# Fitting an antibody to the GfsA carrier domain

The carrier domain of polyketide synthase GfsA, from *Streptomyces halstedii*, presents a helical site where hydrophobic side chains lie among charged ones. An antibody Fv must cover the greasy surface while giving any polar group it buries a substitute for water.

Target sequence: QELLDFVCEHTAAVLGHSGAGMVDPGRGFLEAGVDSLAAVELRNRIGGVLGIRLSATLVFDYPSPVLLAGHIGEQL

Starting Fv: VH: QVQLVQSGAEVKKPGASVKVSCKASGYTFTSRYINWVRQAPGQGLEWMGDINPDDGDTQYDKKFQGRVTMTRDTSISTAYMELSRLRSDDTAVYYCARPFGRRKFSRVLYVWGQGTTVTVSS VL: DIQMTQSPSFLSASVGDRVTITCRASQGINNNLAWYQQKPEKAPKRLIYAADVLASGVPSRFSGSGSGTEFTLTISSLQPEDFATYYCQQHDSSLITFGQGTKLEIK

Here is the predicted structure of the unmutated complex.
Amino acid sequence: QELLDFVCEHTAAVLGHSGAGMVDPGRGFLEAGVDSLAAVELRNRIGGVLGIRLSATLVFDYPSPVLLAGHIGEQL
Amino acid sequence: QVQLVQSGAEVKKPGASVKVSCKASGYTFTSRYINWVRQAPGQGLEWMGDINPDDGDTQYDKKFQGRVTMTRDTSISTAYMELSRLRSDDTAVYYCARPFGRRKFSRVLYVWGQGTTVTVSS
Amino acid sequence: DIQMTQSPSFLSASVGDRVTITCRASQGINNNLAWYQQKPEKAPKRLIYAADVLASGVPSRFSGSGSGTEFTLTISSLQPEDFATYYCQQHDSSLITFGQGTKLEIK
Repeated sequence: QELLDFVCEHTAAVLGHSGAGMVDPGRGFLEAGVDSLAAVELRNRIGGVLGIRLSATLVFDYPSPVLLAGHIGEQL
Repeated sequence: QVQLVQSGAEVKKPGASVKVSCKASGYTFTSRYINWVRQAPGQGLEWMGDINPDDGDTQYDKKFQGRVTMTRDTSISTAYMELSRLRSDDTAVYYCARPFGRRKFSRVLYVWGQGTTVTVSS
Repeated sequence: DIQMTQSPSFLSASVGDRVTITCRASQGINNNLAWYQQKPEKAPKRLIYAADVLASGVPSRFSGSGSGTEFTLTISSLQPEDFATYYCQQHDSSLITFGQGTKLEIK
């Protein structure tokens, strides 16, 4: 839950939303409006905060907040 | 539920030592650093140092170097902060706090204990 | 060490006001700044981190901005529950430092 909240917080920030509550955790990033530039920014923000290296294709490999949080949990 | 629960209030005389405990639950204790922050009455927050519970490695602010010792017991998921040679200006609320992750960017203090009041008076 | 200086130290405002608190770092910290809210006899609660990322459960009237050395916390329409002391904290280095605090009173 901490990781899912974390992913949603950063997704909201990248999309310019007013908070994590505007992010549907089950909806695909592409459907939510995350383009290729936003996807790179999301990866960089998350990787920077966690101090881990993340794949250049992260948002495509794990295309929703739930799936991305699950992947990050496995890496940690 | 992730929690940090601290030991109860202490009253000490100048020159004594105090040891405050911080018991973690709801997560893997060794996965995150434990930070100690104090707050004197009417004053701001003051970082004292941290400990990596996995290997016991510590980092102290230079103000407390030589007087503070941070330890942990992984078998009971508990961190400790001991402050020696107490003075009246050590009177404060002492907090333990856990960041989100292990690296510098993740040193945002995410989970806080309830605080332990230490009073040093003659 | 990175020094953090907040201004103002004390602020009095009315319900509904827009409130701005500033925090200055003694050296560049990129966007590595957090804001905390602390009510009397309670531990601090995180509001914002990475300069502008709103923590989950924090009302949208709170926002953060800034980079480098100057940062702001804004409350767009002050509510009675917002009276508290606010602290900034840099998270750019392994040595954590806090601003001295801004006490916000409702009048």

All structures and binding effects here are computed, not measured. H: and L: mark the antibody's heavy and light chains, and unprefixed residues belong to the target. Numbering is sequential along each chain, not by an antibody scheme. Each candidate is built on, and compared with, the working design, the best so far.

## Around R45 and the first helix

The first candidate combines L:N31Y in CDR-L1 with L:D52N in CDR-L2. L:N31 has no steady target contact, while L:D52 forms a salt bridge with R45. Predicted affinity is higher, and both mutations stay. L:Y31 rests against R45, which now hydrogen-bonds to L:N52 and the L:A50 backbone. These contacts may outweigh the lost salt bridge, though neither mutation can be credited alone.

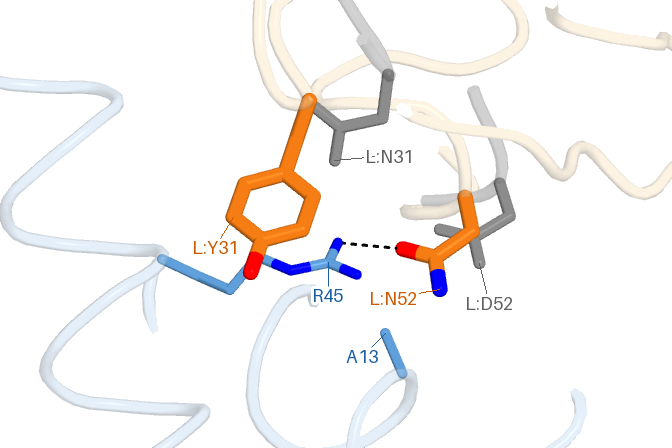
L:D52N and L:N31Y near A13 and R45, with old side chains gray, new ones orange and target residues blue. Each close-up shows one of several predicted models, with close polar atoms joined by dashes; the text goes by what most predictions agree on, which may be fewer bonds.

Next come H:F100W and H:S106V in CDR-H3, with L:S56E. H:F100 lies against E2, L3, F6 and L50, H:S106 grazes V49, and L:S56 hydrogen-bonds to E9. The candidate scores far below the working design and is dropped. Its pose is too uncertain to interpret, although crowding and repulsion from E9 are both plausible.

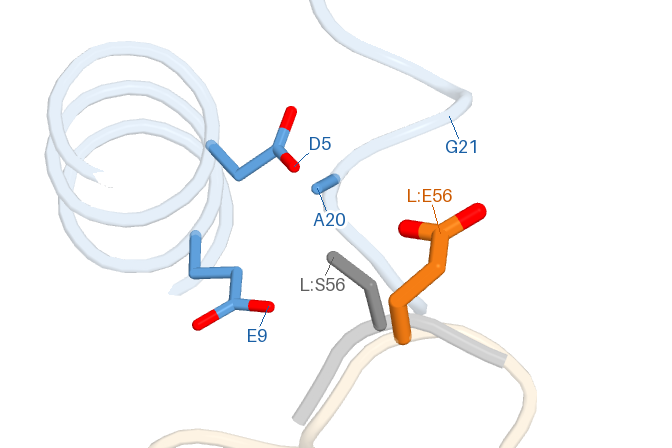
L:S56E with D5, E9, A20 and G21.

L:Y31W enlarges the aromatic side chain resting on R45. The modelled interaction gets slightly stronger, so tryptophan is kept. It reaches G48 and V49 as well as R45, probably because glycine leaves a flat spot that suits a broad ring.

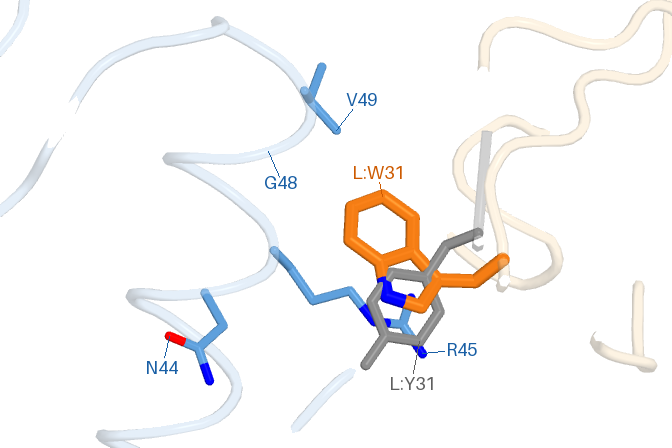
L:Y31W beside N44, R45, G48 and V49.

H:R98Y replaces the salt-bridge partner of E2, while L:V53R replaces a valine nestled against E9, H10 and A13. The pair badly underperforms in silico and is discarded. No reliable pose emerges; the lost charge pair or the added bulk could be responsible.

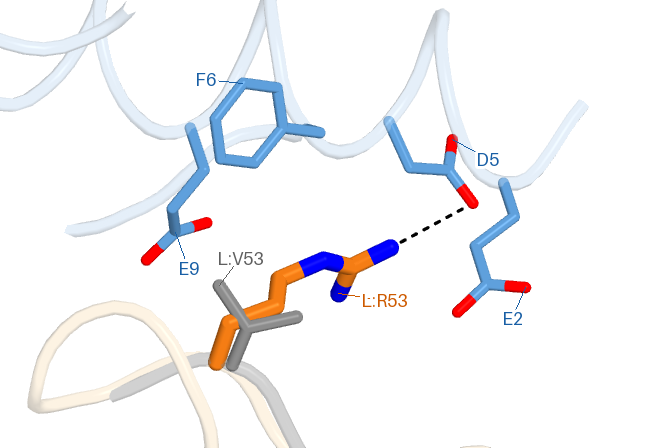
L:V53R with E2, D5, F6 and E9, the old binder overlaid on the new pose.

## The F6 and L50 patch and its polar border

H:F100L puts an aliphatic side chain where the ring meets E2, L3, F6 and L50. This candidate is predicted to bind more tightly and becomes the working design. Leucine touches the same residues, so the contacts do not explain the gain; its shape may simply fit better.

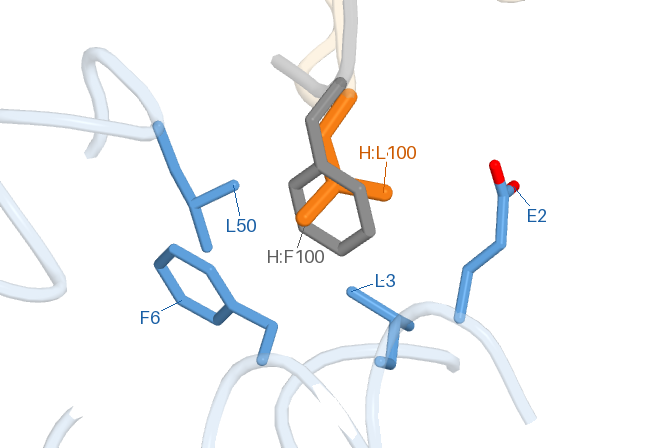
H:F100L among E2, L3, F6 and L50.

In CDR-L2, L:A55K lengthens a residue that only brushes E9. Predicted affinity is lower, so alanine stays. The lysine does form a salt bridge with E9, and CDR-H3 contacts shift, with H:S106 leaving L50. That rearrangement, or the cost of stripping water from the charges, may exceed the bridge's value.

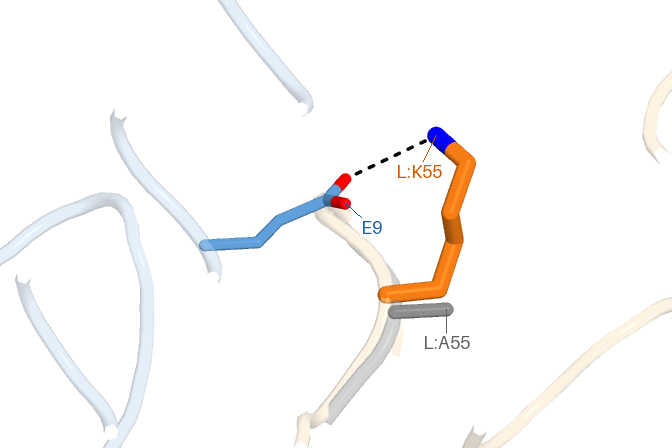
L:A55K next to E9.

H:R103T, H:S106A and H:Y110F change CDR-H3 together. H:R103 leans on G51 and I52, H:S106 touches L50 and hydrogen-bonds to the V49 backbone, and H:Y110 skims F6 and E9. The modelled interaction gets much stronger, and all three are carried forward. H:T103 hydrogen-bonds to the G51 backbone, H:A106 retains L50, and H:F110 settles onto F6 and V49. Shedding hydroxyls beside hydrophobic surface likely helps, though this candidate cannot separate the contributions.

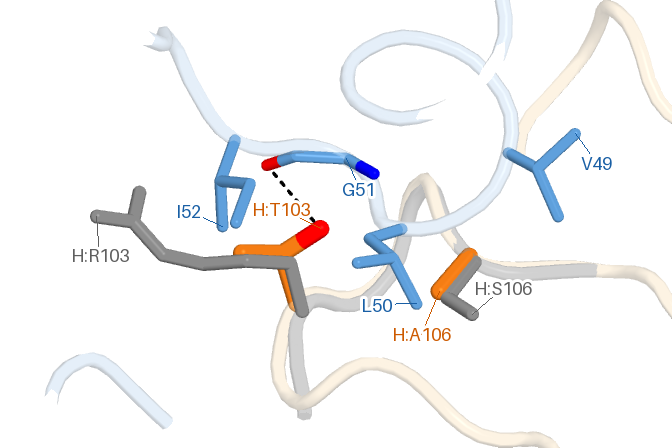
H:R103T and H:S106A with V49, L50, G51 and I52.

The following candidate pairs H:F105G with H:F110Y. H:F105 scarcely reaches G48 and G51, whereas H:F110 sits on F6 and V49. It is predicted to bind far more weakly and is set aside. Both new residues make only glancing contacts. The hydroxyl may keep the ring from seating, and glycine may loosen the loop.

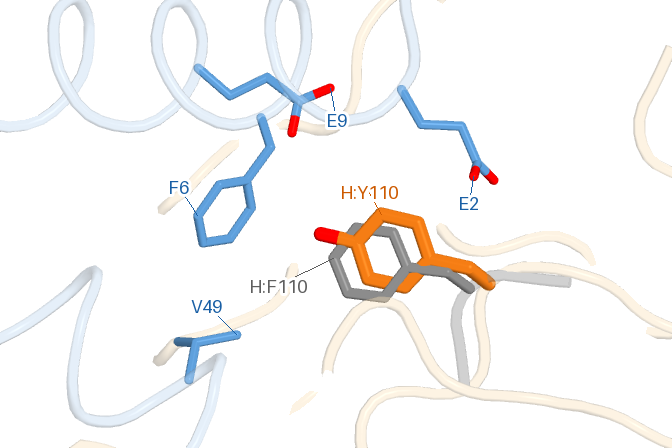
H:F110Y near E2, F6, E9 and V49.

## The surface around G48

L:W31N puts a small amide in place of the indole covering R45, G48 and V49. It scores far below the working design, which is retained. Asparagine merely grazes R45, and the H:T103 hydrogen bond to G51 disappears, suggesting that the indole also steadies other parts of the interface.

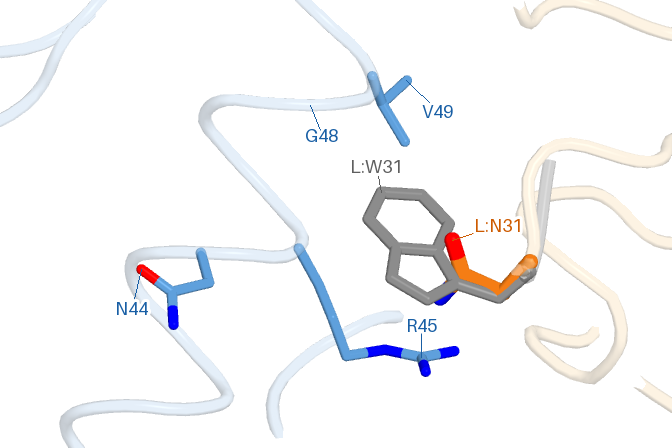
L:W31N with N44, R45, G48 and V49.

L:W31Y tries tyrosine in place of that same indole. Predicted affinity is much lower, and tryptophan again stays. Tyrosine contacts only R45, so covering G48 and V49 appears important. The forward swap gains only slightly in the earlier design, so a residue's worth seems to depend on the rest of the binder.

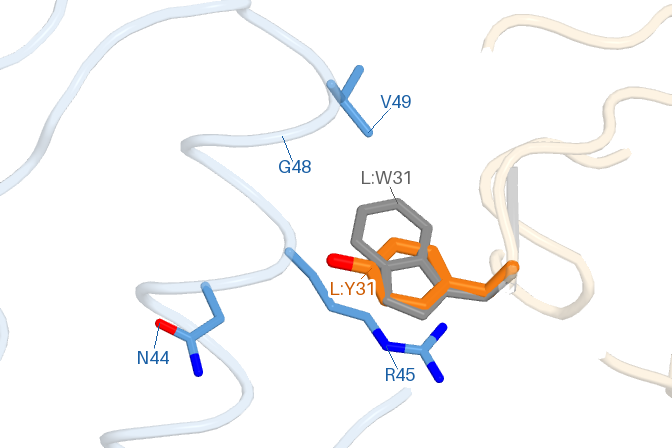
L:W31Y with N44, R45, G48 and V49.

H:F105K places a charge where the ring lightly touches G48 and G51. It narrowly outperforms the working design in silico and is adopted. The contacts remain just as faint and offer no explanation; perhaps lysine better suits a position at the rim.

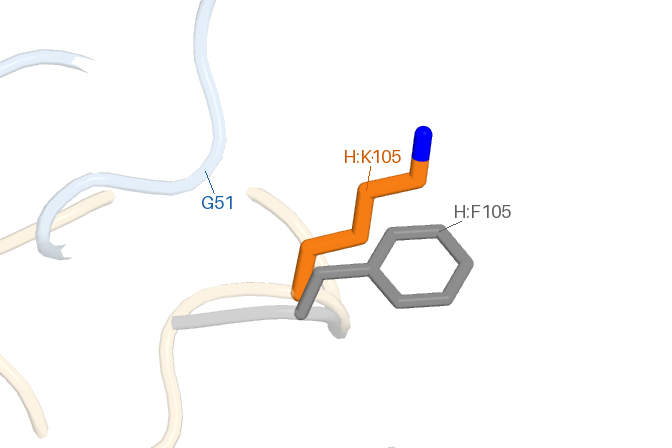
H:F105K beside G51.

## CDR-H3 between E2 and L76

H:L100V, H:G101I and H:R102S alter consecutive residues. H:L100 contacts E2, L3, F6 and L50, H:G101 brushes L50 and L76, and H:R102 rests on L76. The modelled interaction gets much weaker, and none is kept. Isoleucine takes over F6 and L50 from the shortened H:V100, serine makes no steady contact, and H:F110 loses F6 and V49. The new bulk may displace existing packing instead of adding to it.

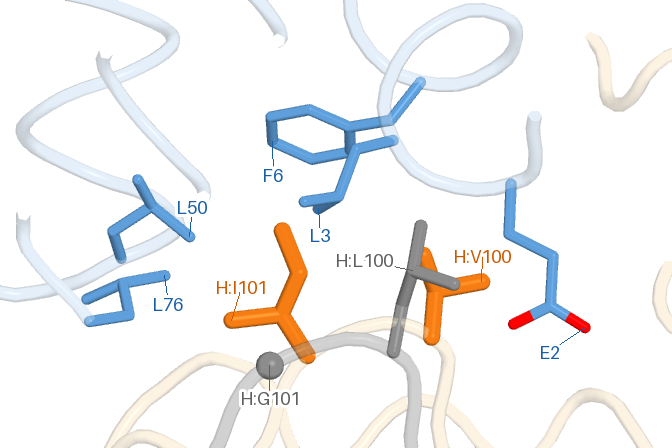
H:L100V and H:G101I with E2, L3, F6, L50 and L76, the old binder overlaid on the new pose.

H:L100F returns a ring to leucine's place against E2, L3, F6 and L50. The candidate underperforms in silico, so leucine remains. Phenylalanine has the same partners, but L:W31 loses V49, hinting that the larger side chain nudges the whole Fv.

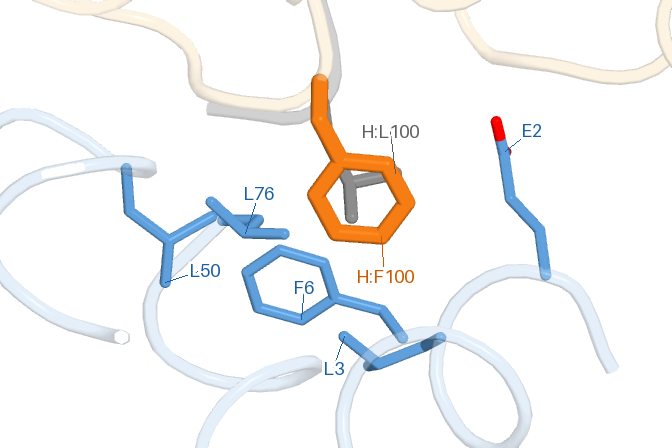
H:L100F among E2, L3, F6, L50 and L76.

## From R45 back to F6

L:N52E introduces an acid where asparagine makes slight contact with A13 and R45. It is predicted to bind more weakly and is not adopted. Glutamate forms a salt bridge with R45 but also approaches E41, while L:W31 loses V49 and L:V53 loses A13. Repulsion and lost packing probably outweigh the bridge.

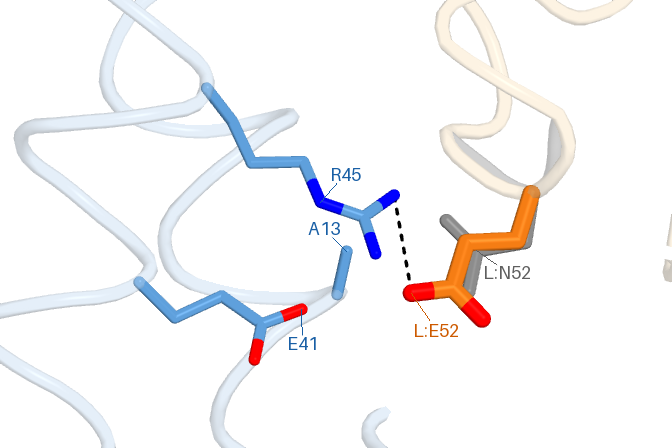
L:N52E with A13, E41 and R45.

Another candidate combines H:K105L, H:F110Y and L:W31N. H:K105 skims G48 and G51, H:F110 contacts F6 and V49, and L:W31 covers R45, G48 and V49. It scores far below the working design and is dropped. All three replacements hardly reach the target. L:W31N is costly even alone, so the share of the others is unclear.

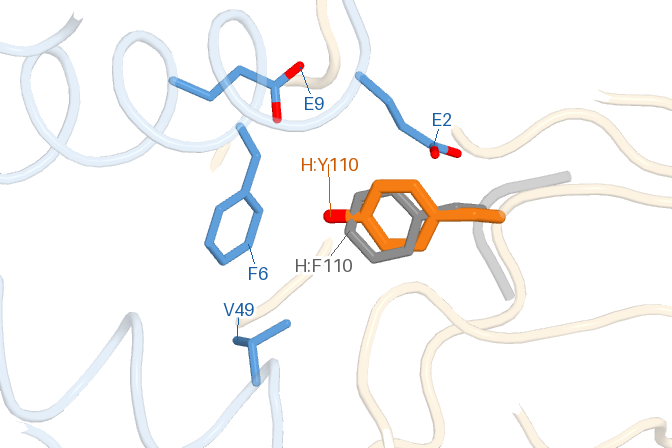
H:F110Y with E2, F6, E9 and V49.

## The whole interface

The best design overall carries H:F100L, H:R103T, H:F105K, H:S106A, H:Y110F, L:N31W and L:D52N. Its predicted affinity is far higher than that of the starting Fv, and its interface is modelled with confidence.

Final Fv: VH: QVQLVQSGAEVKKPGASVKVSCKASGYTFTSRYINWVRQAPGQGLEWMGDINPDDGDTQYDKKFQGRVTMTRDTSISTAYMELSRLRSDDTAVYYCARPLGRTKKARVLFVWGQGTTVTVSS VL: DIQMTQSPSFLSASVGDRVTITCRASQGINWNLAWYQQKPEKAPKRLIYAANVLASGVPSRFSGSGSGTEFTLTISSLQPEDFATYYCQQHDSSLITFGQGTKLEIK

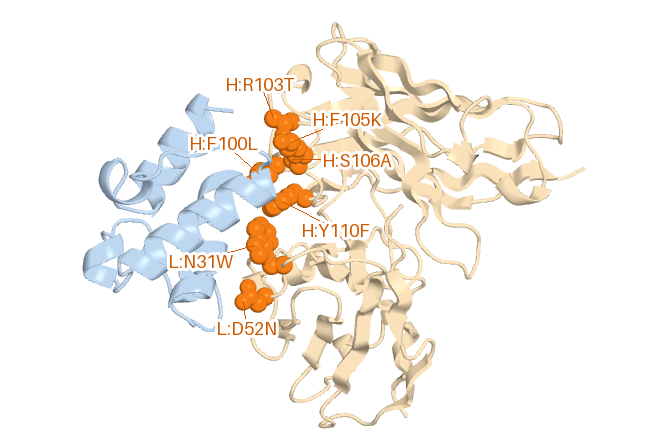
The final complex, with the target pale blue, the binder pale orange and side chains that differ from the start as orange spheres.

The predictions favor closely fitted hydrophobic packing. Single mutations support tryptophan at L:31, across R45, G48 and V49, and leucine at H:100, against L3, F6 and L50. Combined mutations point to phenylalanine at H:110, alanine at H:106, and threonine at H:103 bonding to the G51 backbone. Lysine is mildly preferred at H:105.

Around this core, the favored design pairs H:R98 with E2, surrounds E9 with L:R46, L:Y49 and L:S56, and keeps a compact valine at L:53, although none of these is tested alone. The predictions argue against smaller residues at L:31 and, less directly, against bulk at H:101 or a hydroxyl at H:110. They also disfavor lysine at L:55 and glutamate at L:52, each of which gains a salt bridge yet lowers predicted affinity.